Side-chain choices in an antibody against an HS6-type ribosomal protein

An exposed leucine, set among lysines on a helix, marked this site on the HS6-type ribosomal protein (S12/L30/L7a) from Clostridia. Beside it lay a short strand and another helix, both mixing charged and nonpolar residues. The binder was an antibody Fv. All structures and outcomes here were predicted by a model, and experiments might show something different.

Target sequence: MADRIYSFLGLATKAGKIVSGEESCERALKKSLVSLVIVAEDASHNTKKKFLDACKFRNVEFRIFGQKDILGKFTGKNIRSVVAILDKSFSKRLVELIDSSVNNGCGGEDIGKD

Starting design: VH: QVQLQESGPGLVKPSETLSLTCTVSGFSVKNQELHWVRQAPGKGLEWLGVIFGDVGAGYNTPFTSRLTISVDTSKNQFSLKLSSVTAADTAVYYCARLFALALLHWGQGTLVTVSS VL: EIVLTQSPDFQSVTPKEKVTITCRASQSVDDNLHWYQQKPDQSPKLLIKHATTLESGIPSRFSGSGSGTDFTLTINSLEAEDAATYYCQQGDVLISTFGQGTKLEIK

In silico complex, binder last:
Amino acid sequence: MADRIYSFLGLATKAGKIVSGEESCERALKKSLVSLVIVAEDASHNTKKKFLDACKFRNVEFRIFGQKDILGKFTGKNIRSVVAILDKSFSKRLVELIDSSVNNGCGGEDIGKD
Amino acid sequence: QVQLQESGPGLVKPSETLSLTCTVSGFSVKNQELHWVRQAPGKGLEWLGVIFGDVGAGYNTPFTSRLTISVDTSKNQFSLKLSSVTAADTAVYYCARLFALALLHWGQGTLVTVSS
Amino acid sequence: EIVLTQSPDFQSVTPKEKVTITCRASQSVDDNLHWYQQKPDQSPKLLIKHATTLESGIPSRFSGSGSGTDFTLTINSLEAEDAATYYCQQGDVLISTFGQGTKLEIK
């Protein structure tokens, strides 16, 4: 499931539907160009909070997923804590994939105690 | 199977704190968008607030000073505390999870009565 | 704050009729509007997400339309089990809101 998400991010990058990096994502949000923000799991709490607040204020989907090095790799960069998707169709598909990867422990996170 | 279940005292005295827990199975509450909604008897749905893991929370305006939503990832639970309750806080309380675009997964609800 | 106003508040309906429920937002929510059904003593159930997309497992007699400020839920041929209260919800930024509800009862 995580491999499919990263592969889809790569496709969105090739289609020109992604920006990455905190400053670029902030500018894109201010221009109302963004449909989804993904913040890496290993990003700082301050980065996560800043973009959560910005997304909720602008009614933009927000997810925490992946690692900084892997997000950078699939968006053609070294390390990226934040990625913004500029297309509604890619965004809807990505949120479905990300949320599905959490169900039943897909995506490597702990499932609650049973 | 994704399941959410509310639990807590069914009766709370006025001026005290209403405390509820939502226990989750089928997904981890870590980094998830989780909501509380309530419904007074015979009335409509009232959105209370949201939490996104340990990152942040947002509250409906009338509740900003009284409501706290928190998450405990080790127990796979998230919780609601509503202080200084009155009879107007008598309601069925629901926990819910955002999936993709909307609130797909709901608990069965728990009635809390504030008895004067 | 975005206020959602539903119409009608209450409707007494006959099986097999077409039923239309409207939801008006006080400002544009684009397509970020969802419809829920709630039967007595049950949790709300998602019917339509993002104005027009039918949730998996929901009967095809339900449909949604609209964008911006004006939205419609349609039940094309009412069944007896559709007697319930229906809510619209906008999933807007800091504060989500529900409409006041529309109760459908069988004549």

Residues were numbered sequentially along each chain, without an antibody numbering scheme. Each trial was built on, and compared with, the best design so far, called the incumbent.

Trial 1 made the substitution light Asp31Gln in CDR-L1, where the aspartate formed a salt bridge with target Lys92. The modelled interface deteriorated. The variant could not be placed reliably, but a neutral amide cannot supply a carboxylate's charge, which may explain the loss.

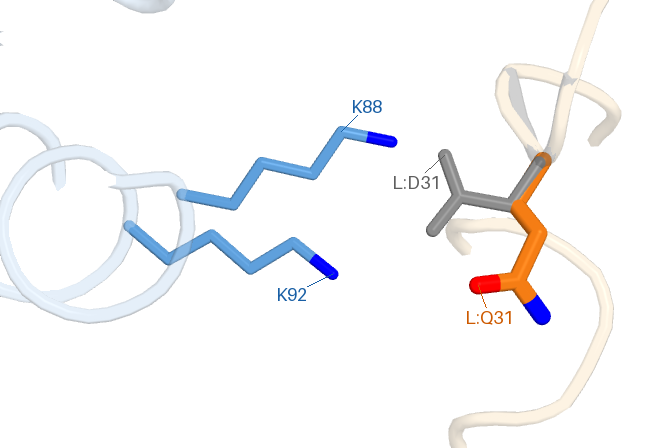
Light Asp31Gln overlaid on the earlier pose near target Lys88 and Lys92, with the old side chain gray, the new one orange and target residues blue. Only one of the repeated predictions is pictured each time, with dashes for its possible hydrogen bonds; the text follows the consensus of the predictions, so the two can differ.

Trial 2 combined heavy Phe52Met, Gly56Leu and Phe99Arg with light Asp30Trp. In CDR-H2, heavy Phe52 rested on target Leu52, Phe62 and Ile64, and heavy Gly56 grazed target Lys49 and Leu52. Heavy Phe99 in CDR-H3 lay against target Asp99 and Ser100, while light Asp30 just reached target Lys88. The set was predicted to destabilize the complex. No dependable pose emerged, and no substitution could be singled out.

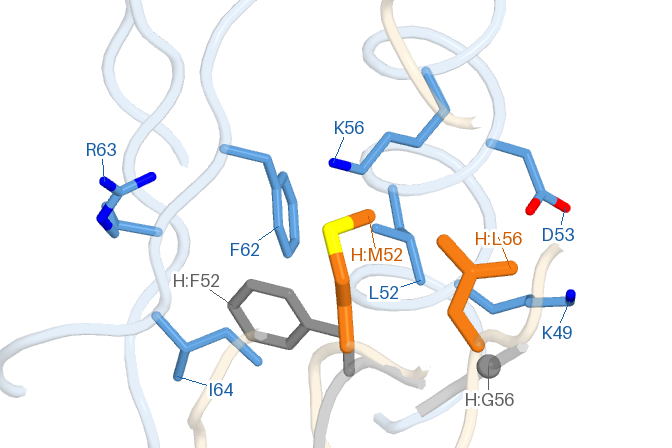
Heavy Phe52Met and Gly56Leu overlaid on the earlier pose near target Lys49, Leu52, Phe62 and Ile64.

Trial 3 brought together heavy Phe27Thr, Glu33Asp and Ala100Pro with light His50Gln. Heavy Phe27 touched target Val102, heavy Glu33 had no steady partner, and heavy Ala100 made backbone hydrogen bonds to target Arg63 and Asp99. Light His50 lay against target Lys92 and hydrogen-bonded to it. The modelled interface deteriorated, leaving the pose uncertain. Proline lacks a backbone amide hydrogen, one possible cause among several.

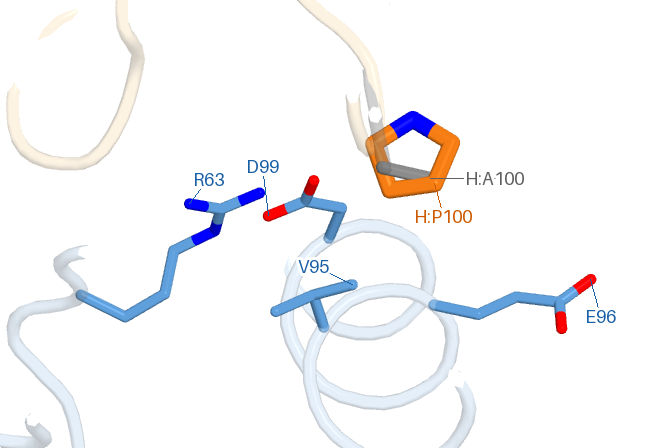
Heavy Ala100Pro overlaid on the earlier pose near target Arg63, Glu96 and Asp99.

Trial 4 tested heavy Phe99Thr alone, replacing the ring beside target Asp99 and Ser100. This was predicted to destabilize the complex. The new contacts were unresolved, though threonine was probably too small to cover the same stretch of helix.

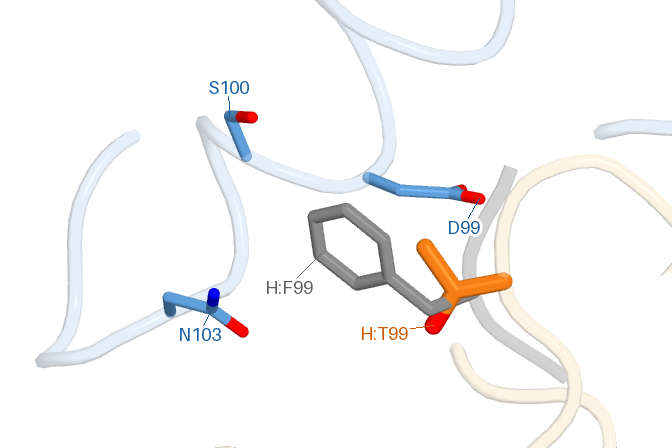
Heavy Phe99Thr overlaid on the earlier pose near target Asp99, Ser100 and Asn103.

Trial 5 isolated heavy Phe52Met, over the nonpolar patch of target Leu52, Phe62 and Ile64. The modelled interface deteriorated, and no trustworthy placement was found. Methionine is also hydrophobic, so the patch seemed to favor the shape and rigidity of a ring.

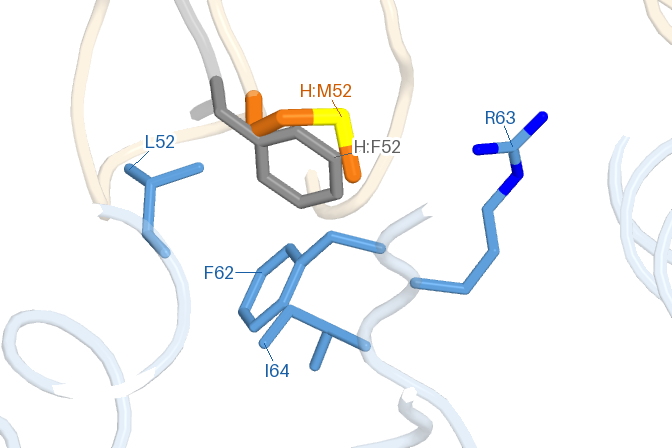
Heavy Phe52Met with target Leu52, Phe62 and Ile64.

Trial 6 introduced heavy Gly58Phe in CDR-H2, where glycine had no lasting contact with the target. The modelled interface improved greatly, and the variant became the incumbent. The ring settled against target Leu52 and Lys56, probably burying the leucine and the hydrocarbon part of the lysine. The gain came even though light His50 lost its hydrogen bond to target Lys92.

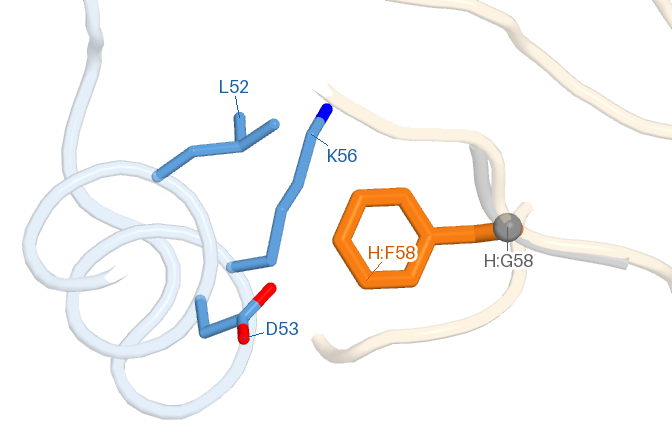
Heavy Gly58Phe with target Leu52, Asp53 and Lys56.

In trial 7, heavy Phe52Ser replaced a ring that now met target Leu52, Phe62, Arg63 and Ile64. It was predicted to destabilize the complex severely. The pose was undetermined, but a small polar side chain would be expected to leave this patch poorly covered.

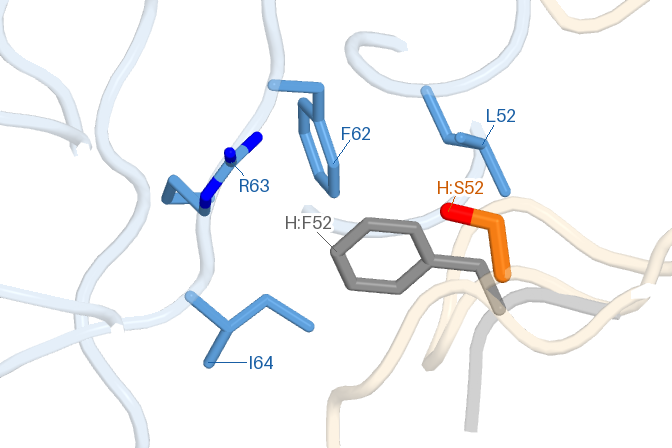
Heavy Phe52Ser overlaid on the earlier pose near target Leu52, Phe62, Arg63 and Ile64.

Trial 8 made heavy Phe99Leu, where phenylalanine lay along target Asp99, Ser100 and Asn103. The modelled interface deteriorated sharply, with no reliable pose. Taken with the threonine result, this suggested that a broad, flat face mattered more than hydrophobicity alone.

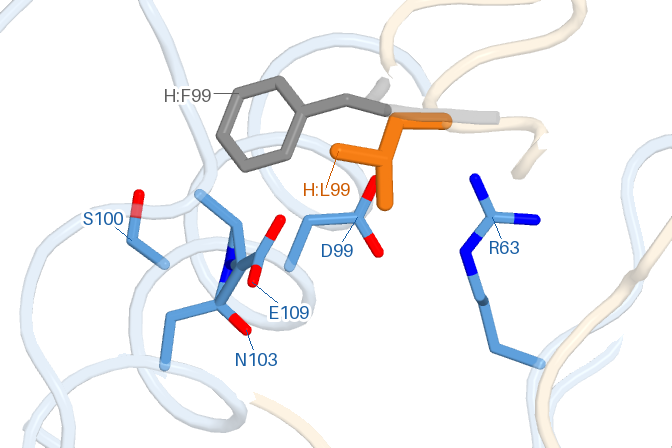
Heavy Phe99Leu with target Asp99, Ser100 and Asn103.

Trial 9 enlarged the ring facing target Leu52 and Lys56 through heavy Phe58Trp. The substitution was predicted to stabilize the complex and was carried forward. Tryptophan kept the same partners, so its larger indole presumably covered them more fully.

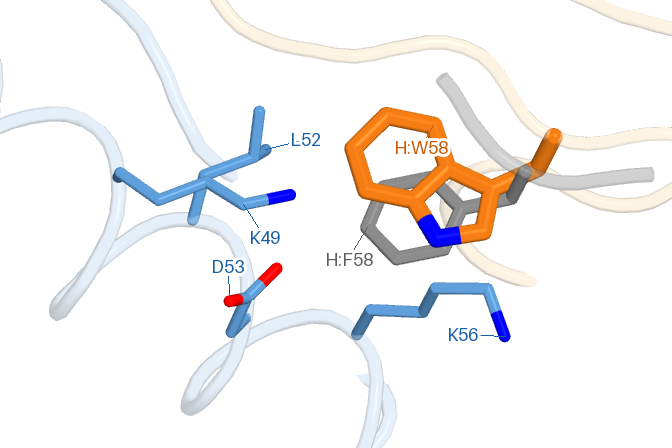
Heavy Phe58Trp with target Lys49, Leu52, Asp53 and Lys56.

Trial 10 joined heavy Asp54Ser and Leu101Met to light Asn32Arg and Asp92Leu. Heavy Asp54 brushed target His45, and heavy Leu101 sat against target Glu61 and Val95. Light Asn32 had no regular partner, while light Asp92 touched and hydrogen-bonded to target Asn59. The modelled interface improved, and all four substitutions entered the incumbent.

Light Arg32 now lay against target Glu61 and formed a salt bridge with it, and heavy Met101 reached target Lys92 as well as Glu61 and Val95. Light Leu92 stayed on target Asn59 without the hydrogen bond, and heavy Ser54 still only brushed target His45. The new charge pair was a plausible contributor, but no variant isolated it.

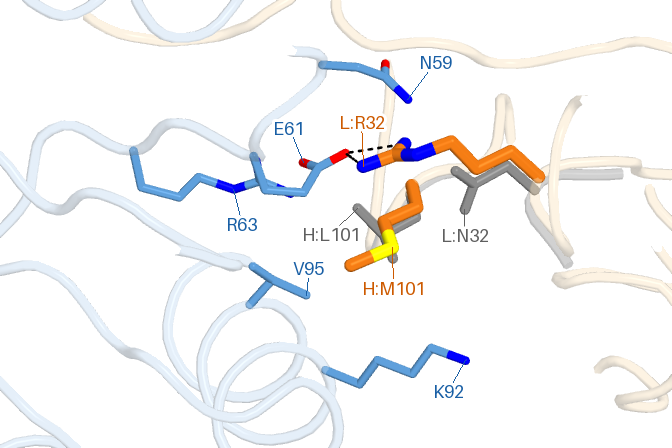
Heavy Leu101Met and light Asn32Arg with target Glu61, Lys92 and Val95.

Trial 11 comprised heavy Trp58Arg, Leu98Lys and Met101Arg with light Asp31Gln. Heavy Trp58 covered target Leu52 and Lys56, heavy Leu98 skimmed target Arg63 and Asp99, and heavy Met101 met target Glu61, Lys92 and Val95. Light Asp31 paired with target Lys92. Together they were predicted to destabilize the complex greatly.

The antibody took a different pose. Heavy Arg58 formed a salt bridge with target Asp53 but approached the like charge of target Lys49, and heavy Arg101 paired with target Asp114. Heavy Lys98 and light Gln31 held no steady contact. The new salt bridges apparently could not repay the lost packing and the added positive charge near a lysine-rich surface.

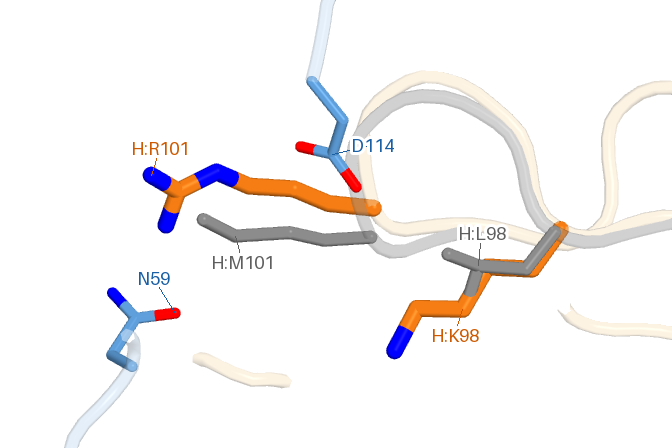
Heavy Met101Arg and Leu98Lys with target Asn59 and Asp114, the old binder overlaid on the new pose.

Trial 12 tested heavy Met101Phe, where methionine touched target Glu61, Lys92 and Val95. The modelled interface was essentially unchanged, and the incumbent stayed. Phenylalanine met the same residues, suggesting that this position accepted nonpolar side chains of different shapes.

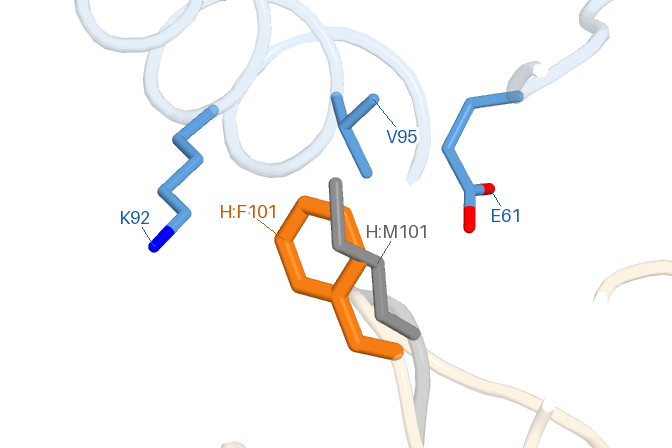
Heavy Met101Phe with target Glu61, Lys92 and Val95.

Trial 13 made heavy Asn31Arg, Phe52Ile, Phe99Met and Ala100Thr. Heavy Asn31 touched target Ile64, and the two phenylalanines occupied the nonpolar patch and the surface of target Asp99 and Ser100, respectively. Heavy Ala100 rested on target Glu96 and made a backbone hydrogen bond to target Asp99. The modelled interface deteriorated greatly, and the new contacts could not be established. Removing both rings was a likely cause, given the earlier single substitutions, though the others may have contributed.

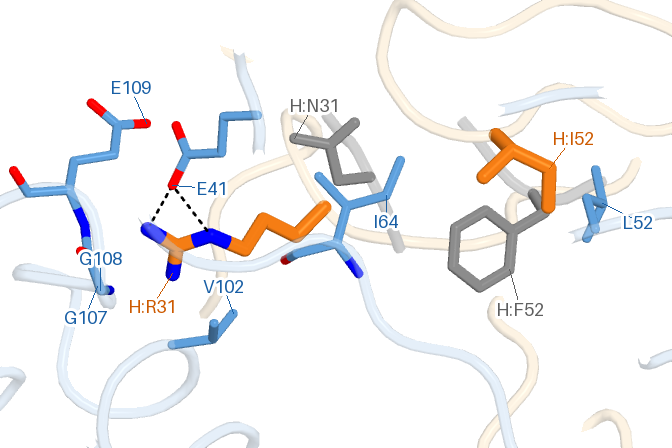
Heavy Asn31Arg and Phe52Ile with target Glu41, Leu52 and Ile64.

Trial 14 combined heavy Gly26Ser, Phe27Ile, Phe52Thr and Val55Ile. Heavy Gly26 grazed target Val102, Asn103 and Asn104, and heavy Phe27 leaned on that valine. Heavy Phe52 covered its usual patch, and heavy Val55 met target Lys48, Lys49 and Leu52. The combination was predicted to destabilize the complex strongly.

Heavy Ser26 had no steady contact, heavy Ile27 kept target Val102, and heavy Ile55 added target His45. Heavy Thr52 retained target Leu52 and Phe62 but missed Ile64. Light Arg32 gained a hydrogen bond to the backbone of target Asn59, while light Leu94 left target Leu52. Thinner coverage of the nonpolar patch was a reasonable, though unisolated, explanation.

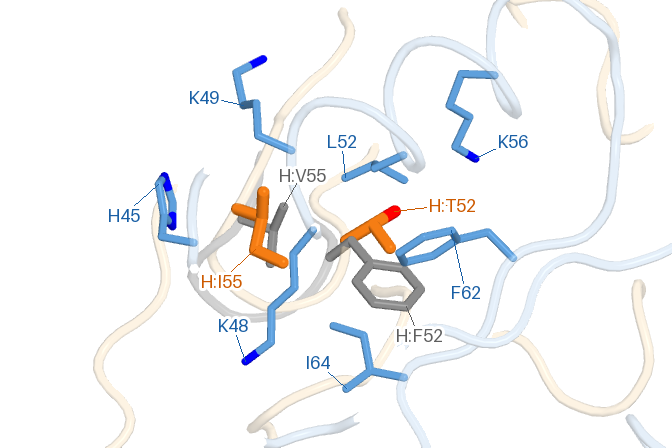
Heavy Val55Ile and Phe52Thr with target His45, Leu52, Phe62 and Ile64.

Trial 15 examined heavy Gly56Leu alone, at a glycine in faint contact with target Leu52. A large deterioration of the modelled interface followed. The leucine lay against target Lys48 and Leu52, so the contacts did not explain the result. The loop may have needed a backbone conformation that glycine adopts more easily.

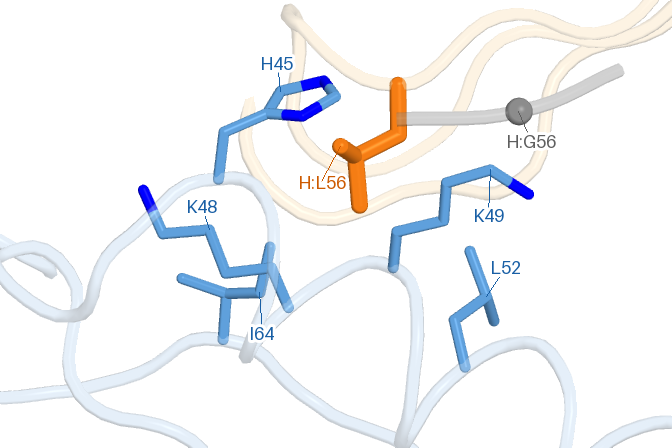
Heavy Gly56Leu with target Lys48, Lys49 and Leu52.

Trial 16 made light Ile95Pro in CDR-L3, where isoleucine only just reached target Lys56. The predicted stability of the complex stayed about level, and the incumbent was retained. Proline made no lasting contact. Heavy Glu33 gained a salt bridge with target Lys56 and light His50 came against target Lys92, while light Val93 lost its backbone hydrogen bond to target Asn59 and its contact with target Val60 and Glu61. These shifts may have cancelled out.

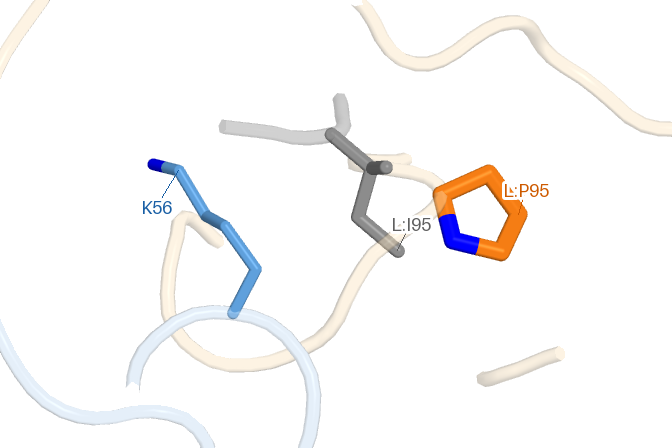
Light Ile95Pro with target Lys56.

The best design overall came from trial 10, with a modelled interface greatly improved over the start. It carried heavy Asp54Ser, Gly58Trp and Leu101Met, and light Asn32Arg and Asp92Leu.

Final design: VH: QVQLQESGPGLVKPSETLSLTCTVSGFSVKNQELHWVRQAPGKGLEWLGVIFGSVGAWYNTPFTSRLTISVDTSKNQFSLKLSSVTAADTAVYYCARLFAMALLHWGQGTLVTVSS VL: EIVLTQSPDFQSVTPKEKVTITCRASQSVDDRLHWYQQKPDQSPKLLIKHATTLESGIPSRFSGSGSGTDFTLTINSLEAEDAATYYCQQGLVLISTFGQGTKLEIK

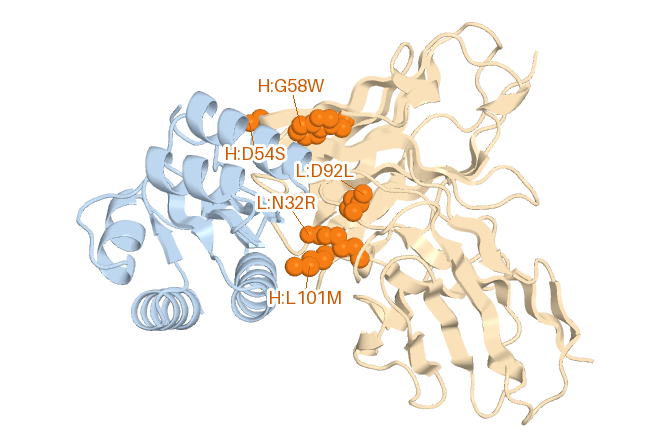
The whole final complex, with the target pale blue, the binder pale orange and side chains that differ from the start as orange spheres.

The predictions favored aromatic cover around target Leu52: phenylalanine at heavy 52, extending to target Phe62 and Ile64, and a large ring at heavy 58, preferably tryptophan, extending to target Lys56. They also favored phenylalanine at heavy 99 against target Asp99 and Ser100, and aspartate at light 31 opposite target Lys92. Arginine at light 32, facing target Glu61, had support only as part of a group, and heavy 101 accepted methionine or phenylalanine about equally. The predictions weighed against trading the rings at heavy 52 and 99 for nonaromatic side chains, replacing heavy Gly56 with bulky leucine, and putting several positive charges where nonpolar residues had met the target.